# Nanobody design against a Eubacteriales glutaredoxin

## The target and its site

The target is a glutaredoxin from Eubacteriales, and the sequence used here may be a single domain of the full protein. Glutaredoxins are small proteins that take part in thiol-disulfide chemistry in cells.

Target sequence: MKKVIMYGSPMCGDCVEAKKVLEAEQIRYGYVDVTAGMAHLKKFLNLRDNRPEFDAVKAEGKIGIPCFVVDDKDLYIMLPEDLDVLR

The binder is a nanobody, a single antibody domain that contacts its target mainly through three loops, CDR1, CDR2 and CDR3. Residues in both chains are numbered sequentially, so the nanobody numbers do not follow an antibody scheme.

Starting binder sequence: QVQLQESGGGLVQAGGSLRLSCTASGRTLGLYVMGWFRQAPGKEREFVATVTRYLGTTDYADSVKGRFTISRDNAKNTVYLQMNSLKPEDTAVYYCAADSRLAASRDLDYDYWGQGTQVTVSS

A model of the two together, with the target as the first chain:
Amino acid sequence: MKKVIMYGSPMCGDCVEAKKVLEAEQIRYGYVDVTAGMAHLKKFLNLRDNRPEFDAVKAEGKIGIPCFVVDDKDLYIMLPEDLDVLR
Amino acid sequence: QVQLQESGGGLVQAGGSLRLSCTASGRTLGLYVMGWFRQAPGKEREFVATVTRYLGTTDYADSVKGRFTISRDNAKNTVYLQMNSLKPEDTAVYYCAADSRLAASRDLDYDYWGQGTQVTVSS
Repeated sequence: MKKVIMYGSPMCGDCVEAKKVLEAEQIRYGYVDVTAGMAHLKKFLNLRDNRPEFDAVKAEGKIGIPCFVVDDKDLYIMLPEDLDVLR
Repeated sequence: QVQLQESGGGLVQAGGSLRLSCTASGRTLGLYVMGWFRQAPGKEREFVATVTRYLGTTDYADSVKGRFTISRDNAKNTVYLQMNSLKPEDTAVYYCAADSRLAASRDLDYDYWGQGTQVTVSS
């Protein structure tokens, strides 16, 4: 079973949908609400500022949520097509 | 980068049925929220139906609820609109749309659109 951390916000429609998908597929995940406070936002910004997966997102002026960090290593922005990578 | 092509439109009498198809190329439909929209002459394009990519959750405009059914067949890379109990008010060009978002939307802000297929319902 993989460690999955989701970064998102309840104000983000895609994040709400992603949570529904993960819960319906019985995928366990930890959740970091990037809008809950400065500590959570800073944690997300450290990812966004340092991970190359965010390069296209930053060029487009987008936030980059939801995103998923798997086993403290692999990062996916939005849900991957194959959800088994999260299991 | 996905290209969408609608088919199945035509002339049908009121009370009849049609099934529209929208076939994708370039990318698989499993990557997208899919929608159907329509535009009658002299009117704004309006939402008809949508289906989400993972759960297949559907939403419909009130005017078509109970008569139209959206479905997808990812193996055939195709989304369908089954239209039953057709009315003259359903006469429009029907457009297939796709977007890489996860949440479905009734708005016209989908990234990819087909060219449309004409549906004409005679009284």

Every structure and every shift in binding described on this page was computed, not measured at the bench. Whether any of these designs binds in reality is unknown.

The modelled site combines a helical face with nearby loops. The helical part includes target residues Gly13, Asp14, Glu17, Ala18, Lys20, Val21, Ala24 and Leu83. The loops add target Pro66, Met78, Leu79, Pro80 and Glu81. The surface is therefore mixed: greasy patches around Val21, Met78, Leu79 and Leu83 sit among the acidic residues Asp14, Glu17 and Glu81, with one basic residue, Lys20.

In the starting model, binder Leu31 in CDR1 lay against target Glu81. In CDR2, binder Tyr54 covered target Val21, Leu79 and Leu83, and its side chain hydrogen-bonded to the backbone of target Leu79 and Pro80. Its neighbor Leu55 rested on target Lys20 and Val21. In CDR3, binder Leu102 reached target Asp14, Glu17, Ala18, Met78 and Leu79, while Ala103 sat against target Gly13. The backbones of both CDR3 residues hydrogen-bonded to target Asp14.

## Step 1: Tyr54 to Arg and Leu102 to Phe

This step changed Tyr54 in CDR2 to Arg and Leu102 in CDR3 to Phe. Predicted affinity decreased greatly, and the starting design remained the current lead. The model could not place the altered binder with confidence, so no new contacts can be described. At stake were Tyr54's cover over target Val21, Leu79 and Leu83 and Leu102's broad contact with the helix and loop. A likely factor is that Arg puts a positive charge where an aromatic ring had met a greasy patch, but the share of each change is unknown.

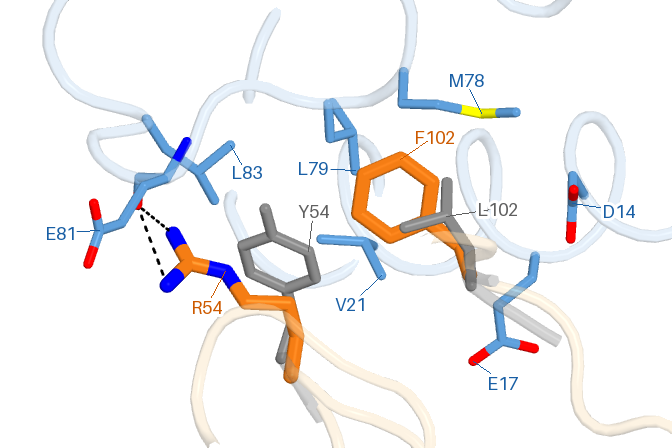
Tyr54 to Arg and Leu102 to Phe near target Val21, Leu79, Asp14 and Glu17, with the old side chains in gray, the new ones in orange and the target's residues in blue. The close-ups each come from a single predicted structure, whose polar contacts are dashed; the text goes by what most predictions agree on, which may be fewer bonds.

## Step 2: Leu31 to Phe and Ala103 to Val

Leu31 in CDR1 became Phe, and Ala103 in CDR3 became Val. The pair ranked lower than the starting design, which stayed in the lead. Phe31 still lay against target Glu81, as Leu31 had. Val103 still touched target Gly13 and kept its backbone hydrogen bond to target Asp14. Both new side chains are larger than the old ones, but the contacts themselves do not explain the drop.

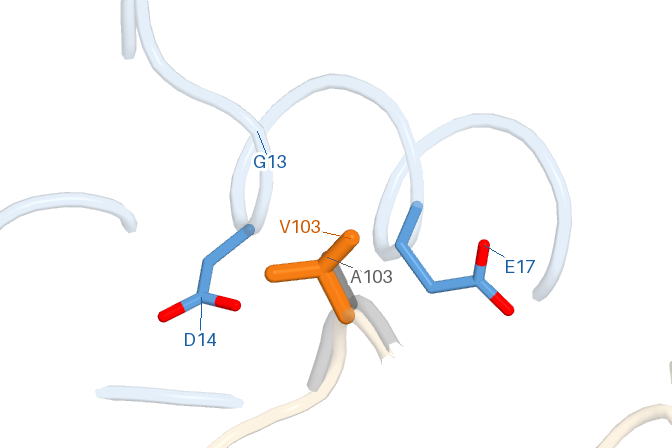
Ala103 to Val beside target Gly13, Asp14 and Glu17.

## Step 3: Arg101 to Asn and Leu102 to His

Two neighbors in CDR3 changed together, Arg101 to Asn and Leu102 to His. Predicted affinity decreased, and the lead did not change. The binder also settled differently on the target. Arg101 had made only marginal contact with target Asp14, whereas Asn101 met target Lys62. His102 touched target Cys12 and Asp14, but lost the backbone hydrogen bond to Asp14 and the contacts with Glu17, Ala18, Met78 and Leu79.

The shift brought some polar gains: binder Thr52 hydrogen-bonded to target Glu17, and binder Arg53 formed a salt bridge with target Asp14. It also cost Leu31 its contact with target Glu81, and Tyr54 its contacts with target Val21 and the backbone of Pro80. One reading is that the new polar contacts did not make up for the lost greasy ones.

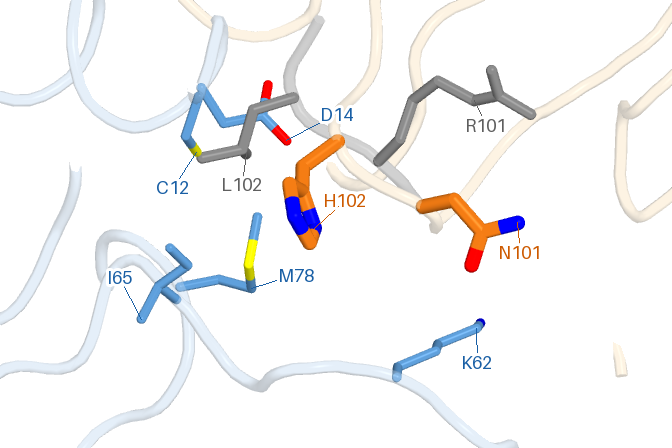
Leu102 to His and Arg101 to Asn near target Cys12, Asp14 and Lys62, with the old binder laid onto the new pose.

## Step 4: Gly30 to Ser and Tyr54 to Phe

Here Gly30 in CDR1 became Ser, and Tyr54 in CDR2 became Phe. Predicted affinity increased, and both changes were carried forward into a new current lead. Gly30 had made no lasting contact with the target, while Ser30 hydrogen-bonded to target Glu81. Phe54 kept the contacts with target Val21, Leu79 and Leu83 but gave up Tyr54's hydrogen bonds to the backbone of Leu79 and Pro80.

The gain may reflect the new polar contact at Glu81, together with an aromatic ring that still suited the greasy patch. The two changes were not tested apart, so neither can be credited alone.

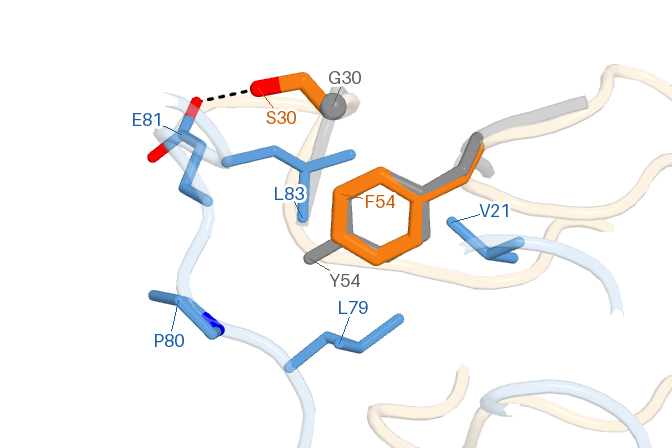
Tyr54 to Phe and Gly30 to Ser near target Val21, Leu79, Glu81 and Leu83.

## Step 5: Leu31 to Met and Arg53 to Ile

The next pair was Leu31 to Met in CDR1 and Arg53 to Ile in CDR2. It ranked far lower, leaving the Ser30 and Phe54 design as the current lead. Met31 lost the contact that Leu31 had made with target Glu81. Arg53 had only grazed target Leu79 and Glu81, and Ile53 made no lasting contact at all. Binder Tyr32 gained a side-chain hydrogen bond to the backbone of target Leu79, which evidently did not compensate. Replacing a positive residue near the acidic Glu81 with a neutral one may have contributed.

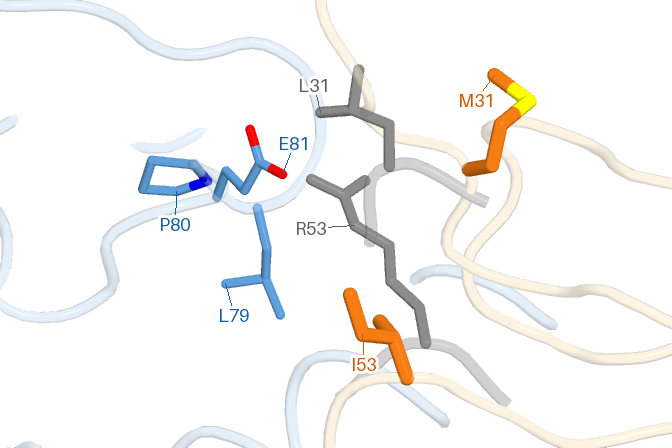
Arg53 to Ile and Leu31 to Met near target Leu79, Pro80 and Glu81.

## Step 6: Leu31 to Ile and Phe54 to Leu

Leu31 was exchanged for Ile and Phe54 for Leu. Predicted affinity fell by a large margin, and the lead was unchanged. Ile31 still rested against target Glu81. Leu54, however, touched only target Val21, having lost Phe54's contacts with Leu79 and Leu83. Leu is greasy but smaller than Phe and has no aromatic ring, so weaker cover of this patch is a plausible part of the decline.

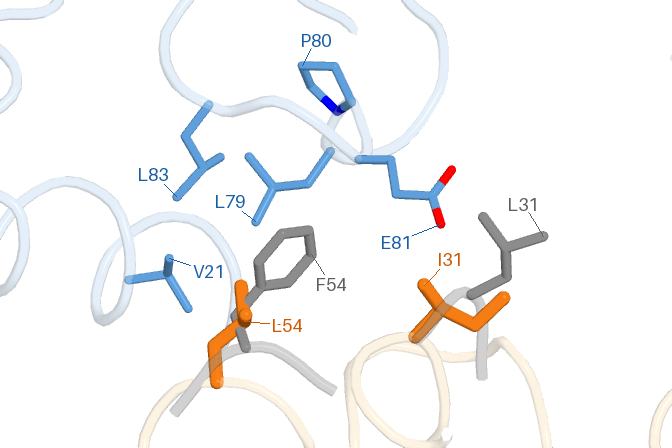
Phe54 to Leu and Leu31 to Ile near target Val21, Leu79, Glu81 and Leu83.

## Step 7: Phe54 to Met and Ala103 to Met

Both Phe54 in CDR2 and Ala103 in CDR3 became Met. The result ranked far below the current lead, which was kept. The binder's placement was too uncertain to compare contacts. In the lead, Phe54 covered target Val21, Leu79 and Leu83, while the small Ala103 sat against target Gly13. Met is flexible and lacks a ring at the first position, and is much bulkier than Ala at the second. Either difference could matter, and the step does not separate them.

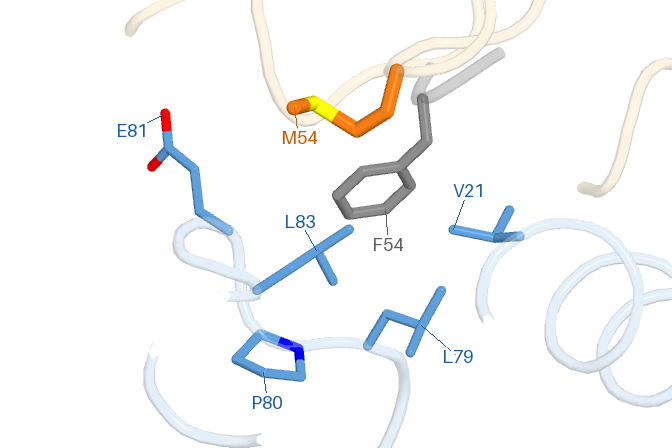
Phe54 to Met near target Val21, Leu79 and Leu83, with the variant laid onto the earlier design's pose.

## Step 8: Leu55 to Thr and Arg101 to Phe

In this step Leu55 in CDR2 became Thr, and Arg101 in CDR3 became Phe. Predicted affinity dropped sharply, so the lead stood. No reliable arrangement emerged for the variant. Leu55 had rested on target Lys20 and Val21, whereas Arg101 had made only slight contact with target Asp14. Thr is smaller and more polar than Leu, so it may cover Val21 less well, though the Phe at position 101 could also have contributed.

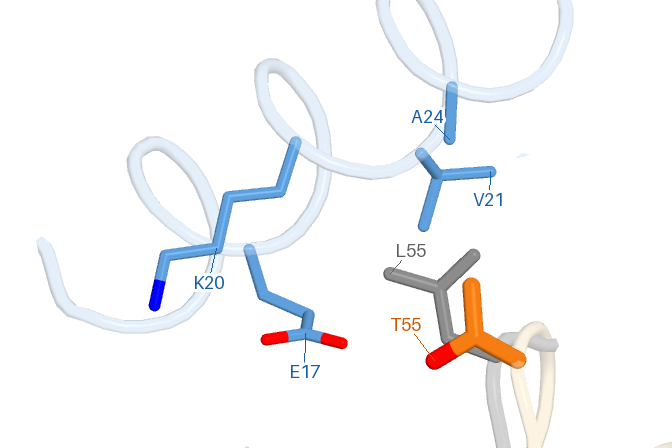
Leu55 to Thr near target Lys20, Val21 and Ala24, with the variant laid onto the earlier design's pose.

## Step 9: Leu55 to Ser and Leu102 to Lys

Leu55 became Ser, and Leu102 became Lys. The pair ranked far lower, and neither change was kept. The model again gave no dependable position for the binder. Each change replaced a greasy side chain with a polar one: Leu55 had met target Lys20 and Val21, and Leu102 had spanned target Asp14 to Leu79. Lys102 could in principle attract the acidic Asp14 and Glu17, but it would suit Ala18, Met78 and Leu79 poorly, which may be why charge did not rescue the design.

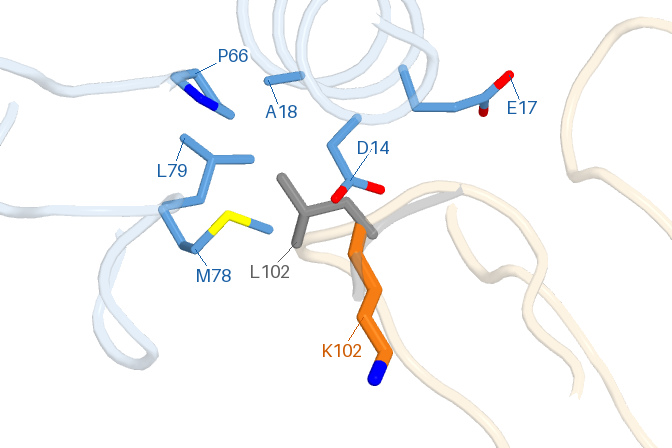
Leu102 to Lys near target Asp14, Glu17, Met78 and Leu79.

## Step 10: Leu102 to Asn and Ala103 to Glu

Two adjacent CDR3 residues changed, Leu102 to Asn and Ala103 to Glu. Predicted affinity decreased greatly, and the lead held. Without a trustworthy placement, the fate of the old contacts is unknown. Those included the backbone hydrogen bonds from both residues to target Asp14. Glu103 would bring a negative charge close to that acidic residue, so repulsion is a reasonable suspicion, alongside the loss of Leu102's greasy side chain.

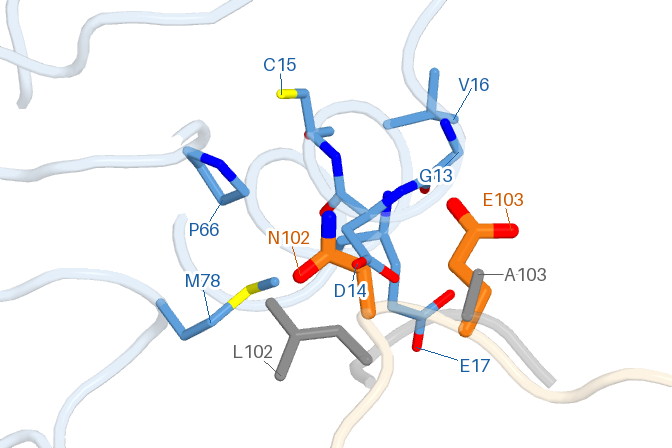
Leu102 to Asn and Ala103 to Glu near target Gly13, Asp14, Glu17 and Met78, with the variant laid onto the earlier design's pose.

## Step 11: Ser30 to Lys and Leu102 to Gly

Ser30 in CDR1 became Lys, and Leu102 in CDR3 became Gly. This version ranked far lower, and the current lead was retained. No confident complex was modelled. Ser30 had hydrogen-bonded to target Glu81, and Lys carries a charge opposite to that residue, so charge at position 30 offers no obvious reason for the fall. Gly102 has no side chain to fill the space between target Ala18, Met78 and Leu79, which makes it the likelier problem, though this was not isolated.

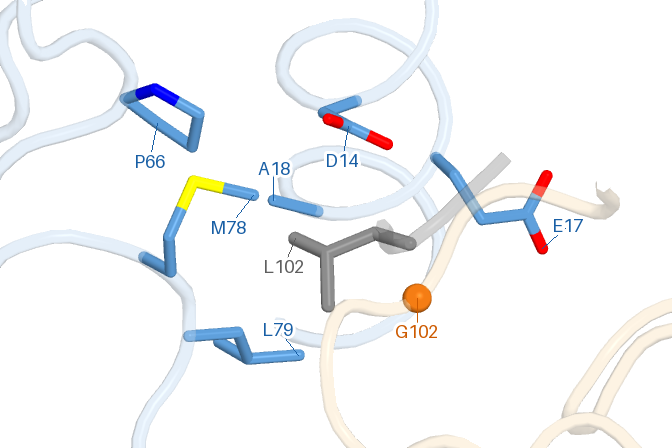
Leu102 to Gly near target Asp14, Glu17, Ala18, Met78 and Leu79.

## Step 12: Phe54 to Val and Leu102 to Asn

Phe54 became Val, and Leu102 became Asn, as it had in Step 10 with a different partner. Predicted affinity was again much reduced, and the lead remained in place. The binding arrangement could not be resolved with confidence. The two positions carry the greasy contacts of CDR2 and CDR3: Phe54 on target Val21, Leu79 and Leu83, and Leu102 on target Ala18, Met78 and Leu79. Val is much smaller than Phe, and Asn is polar, so both contact areas were probably weakened.

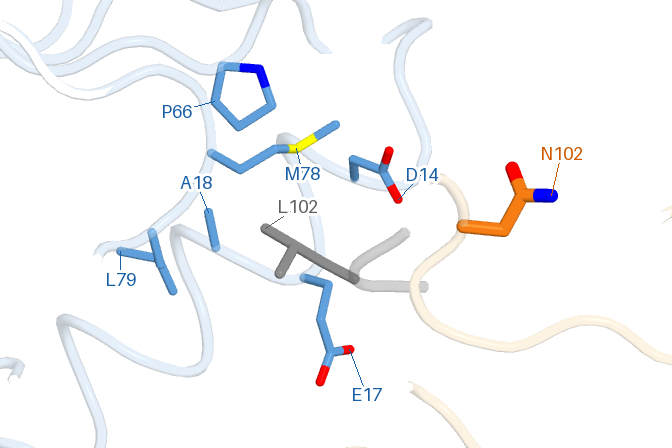
Leu102 to Asn near target Asp14, Glu17, Met78 and Leu79, with the variant laid onto the earlier design's pose.

## Step 13: Arg101 to Pro and Leu102 to Pro

Arg101 and Leu102, side by side in CDR3, both became Pro. The double change ranked far lower and was not carried forward. Its position on the target was left unsettled by the model. Arg101 had contributed little beyond a faint touch on target Asp14, while Leu102 had been a central contact. Pro has a smaller side chain than Leu and may fill the pocket less well, but the two prolines cannot be judged separately.

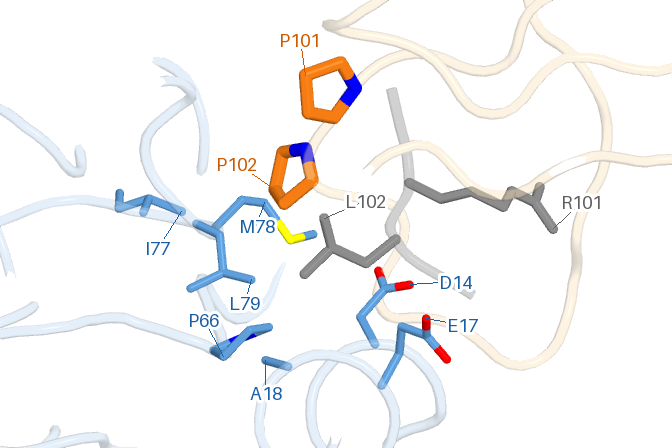
Leu102 to Pro and Arg101 to Pro near target Asp14, Glu17, Met78 and Leu79, with the variant laid onto the earlier design's pose.

## Step 14: Thr52 to Arg and Leu102 to Phe

Thr52 in CDR2 became Arg, and Leu102 became Phe, the same CDR3 change seen in Step 1. Predicted affinity declined heavily, and the lead was unaltered. Once more, no placement could be trusted. Thr52 had only brushed target Glu17, so Arg52 might have been expected to find an opposite charge there. Phe102 keeps the greasy character of Leu102 but is bulkier, and may not fit between target Ala18, Met78 and Leu79.

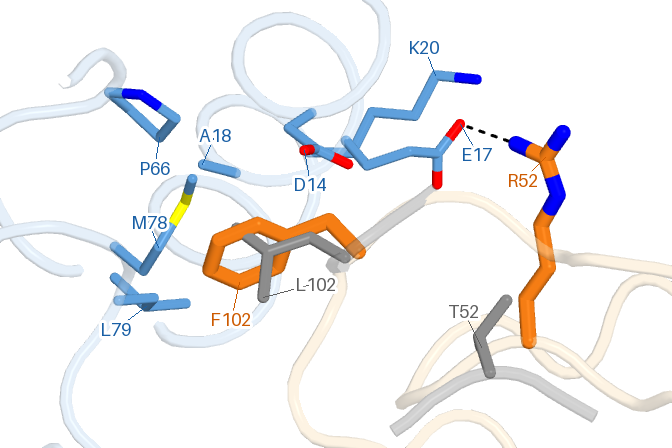
Leu102 to Phe and Thr52 to Arg near target Asp14, Glu17, Lys20 and Met78.

## Step 15: Ser30 to Tyr and Ala103 to Tyr

Ser30 in CDR1 and Ala103 in CDR3 both became Tyr. The variant ranked lower, and the lead was not replaced. Tyr30 lay against target Glu81 but no longer made Ser30's hydrogen bond to it. Tyr103 touched target Gly13 and Asp14, yet the backbone hydrogen bond from position 103 to Asp14 was gone. Losing these two polar contacts may account for the decline, with the much larger side chain at 103 a possible cause of the second loss.

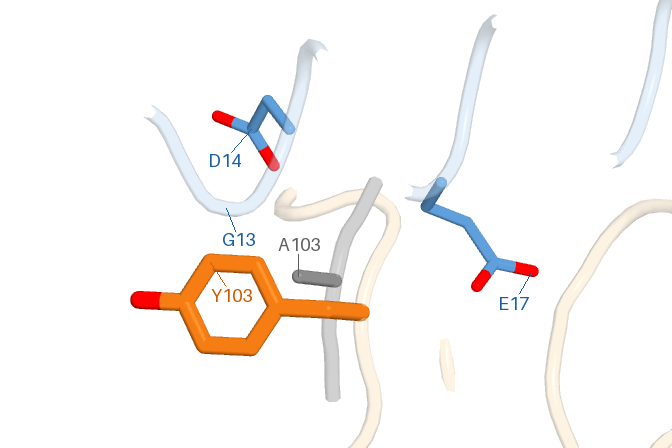
Ala103 to Tyr near target Gly13, Asp14 and Glu17.

## Step 16: Phe54 to His and Ala103 to Ser

Phe54 became His, and Ala103 became Ser. Predicted affinity decreased, so the lead carried on unchanged. His54 kept contact with target Val21 and Leu83 and gained a hydrogen bond to target Glu25, but lost target Leu79. Ser103 retained Ala103's contacts with target Gly13 and Asp14 and added another hydrogen bond to Asp14. Since position 103 lost nothing, the weaker greasy cover from the more polar His is a plausible reason, though not a proven one.

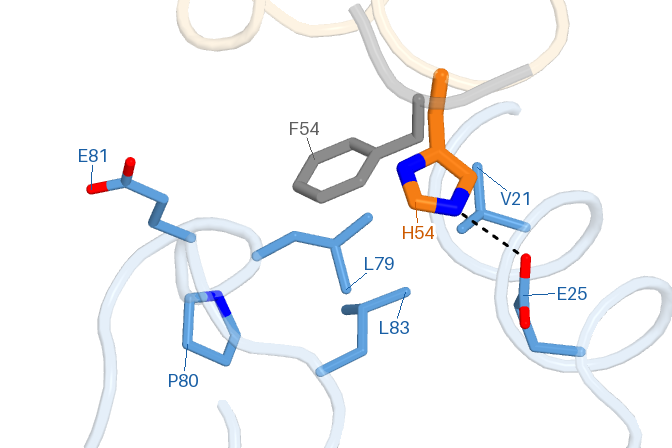
Phe54 to His near target Val21, Glu25, Leu79 and Leu83.

## Step 17: Leu31 to Glu and Ser100 to Pro

Leu31 in CDR1 became Glu, and Ser100 in CDR3 became Pro. The design ranked higher, and both changes were carried forward into a new current lead. Glu31 still lay against target Glu81, just as Leu31 had. Ser100 had made no lasting contact with the target, and neither did Pro100. Two negative side chains side by side would normally be unfavorable, so the contacts do not explain the improvement, nor do they show which change mattered.

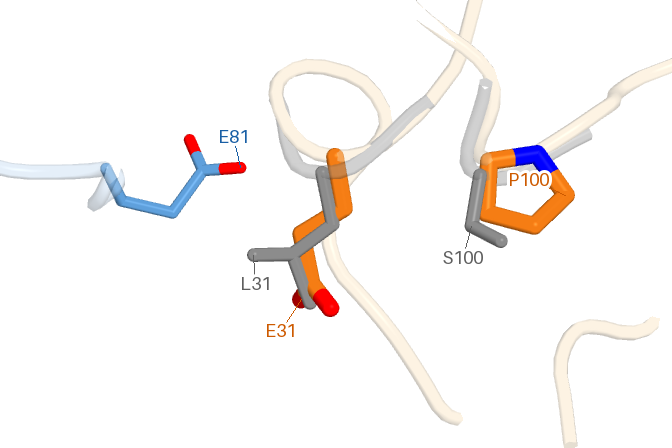
Leu31 to Glu and Ser100 to Pro, with target Glu81.

## Step 18: Ser30 to Phe and Phe54 to Leu

Ser30 became Phe, and Phe54 became Leu, a change last seen in Step 6. Predicted affinity dropped by a wide margin, and the Glu31 and Pro100 design stayed in the lead. Phe30 rested on target Glu81 but could not replace Ser30's hydrogen bond, and Glu31 lost its own contact with that residue. Leu54 again reached only target Val21, without Leu79 or Leu83. The smaller side chain at position 54 likely contributed, as did the loss of polarity at position 30.

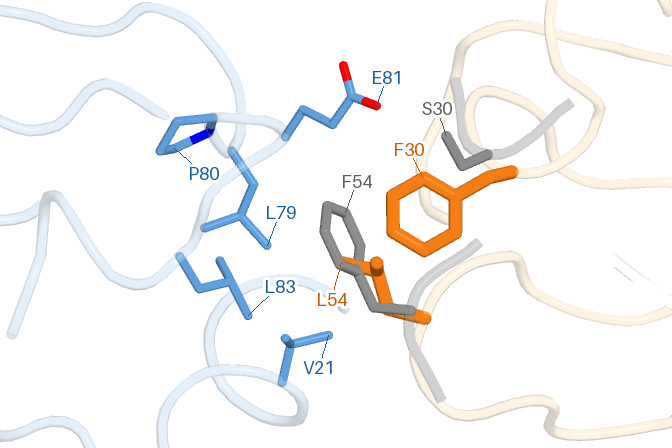
Phe54 to Leu and Ser30 to Phe near target Val21, Leu79, Glu81 and Leu83.

## Step 19: Leu55 to Phe and Leu102 to Phe

Leu55 in CDR2 and Leu102 in CDR3 both became Phe. The pair ranked far lower, and the lead was kept. The model offered no confident view of the complex. Leu55 had rested on target Lys20 and Val21, and Leu102 on the stretch from target Asp14 to Leu79. Both changes preserved greasiness but added bulk, which suggests that size matters at one or both positions.

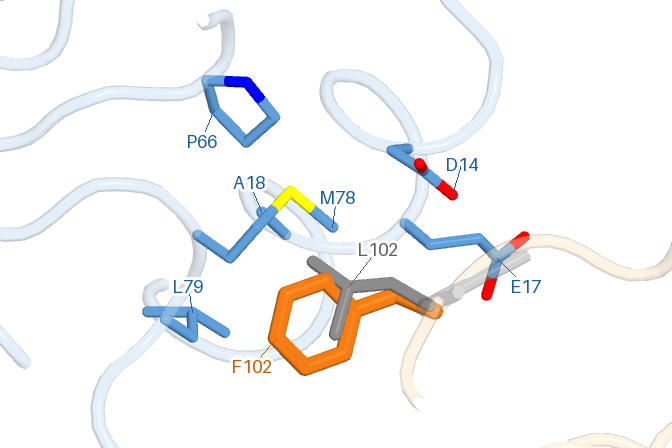
Leu102 to Phe near target Asp14, Glu17, Ala18, Met78 and Leu79.

## The final design

The best design was the lead from Step 17. It differs from the start by Gly30 to Ser, Leu31 to Glu, Tyr54 to Phe and Ser100 to Pro, and its predicted affinity is much higher than that of the starting design. The modelled interface is confident, and it includes a salt bridge between binder Arg53 and target Glu81.

Final binder sequence: QVQLQESGGGLVQAGGSLRLSCTASGRTLSEYVMGWFRQAPGKEREFVATVTRFLGTTDYADSVKGRFTISRDNAKNTVYLQMNSLKPEDTAVYYCAADPRLAASRDLDYDYWGQGTQVTVSS

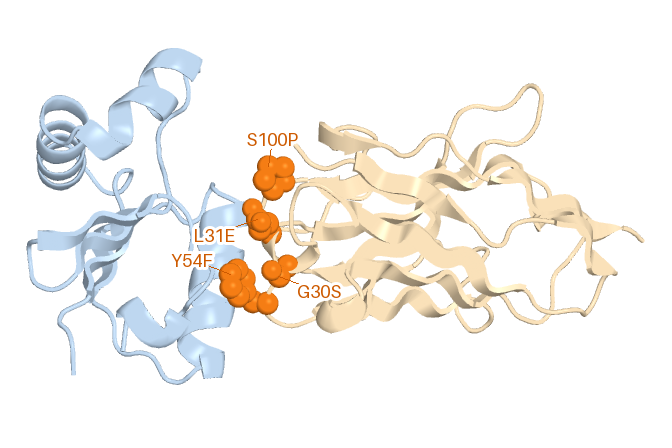
The whole final complex, with the target in pale blue, the binder in pale orange and the side chains that differ from the start as orange spheres.

## What this target wants from a binder

The predictions favor a binder that covers the target's greasy patches closely and places polar groups at its acidic edge. Most changes came in pairs, so these lessons describe patterns rather than proven single effects.

Position 102 appears to want Leu, which reaches target Ala18, Met78 and Leu79 while its backbone bonds to Asp14. Phe, His, Lys, Asn, Gly and Pro all ranked lower there, though always with a partner change. Position 54 favors Phe over target Val21, Leu79 and Leu83. Leu, Met, Val and His each ranked lower in its place, and the starting Tyr was replaced in a pair that ranked higher. Position 55 favors Leu on target Lys20 and Val21, since steps with Thr, Ser or Phe there all fell far behind.

Position 103 seems best kept as a small Ala against target Gly13, with its backbone bonded to Asp14. Larger residues and the acidic Glu ranked lower, and even Ser, which kept every contact, appeared only in a losing pair.

Around target Glu81, a small polar Ser at position 30 is favored over Lys, Tyr or Phe, and a positive Arg at position 53 makes sense beside the negative charge. Glu31 and Pro100 belong to the best design, but their benefit is unexplained and should not be read as a general rule for acidic residues here.

The main things to avoid are polar or poorly fitting side chains at positions 54, 55 and 102, and bulk or negative charge at 103. New polar contacts did not reliably make up for lost greasy cover.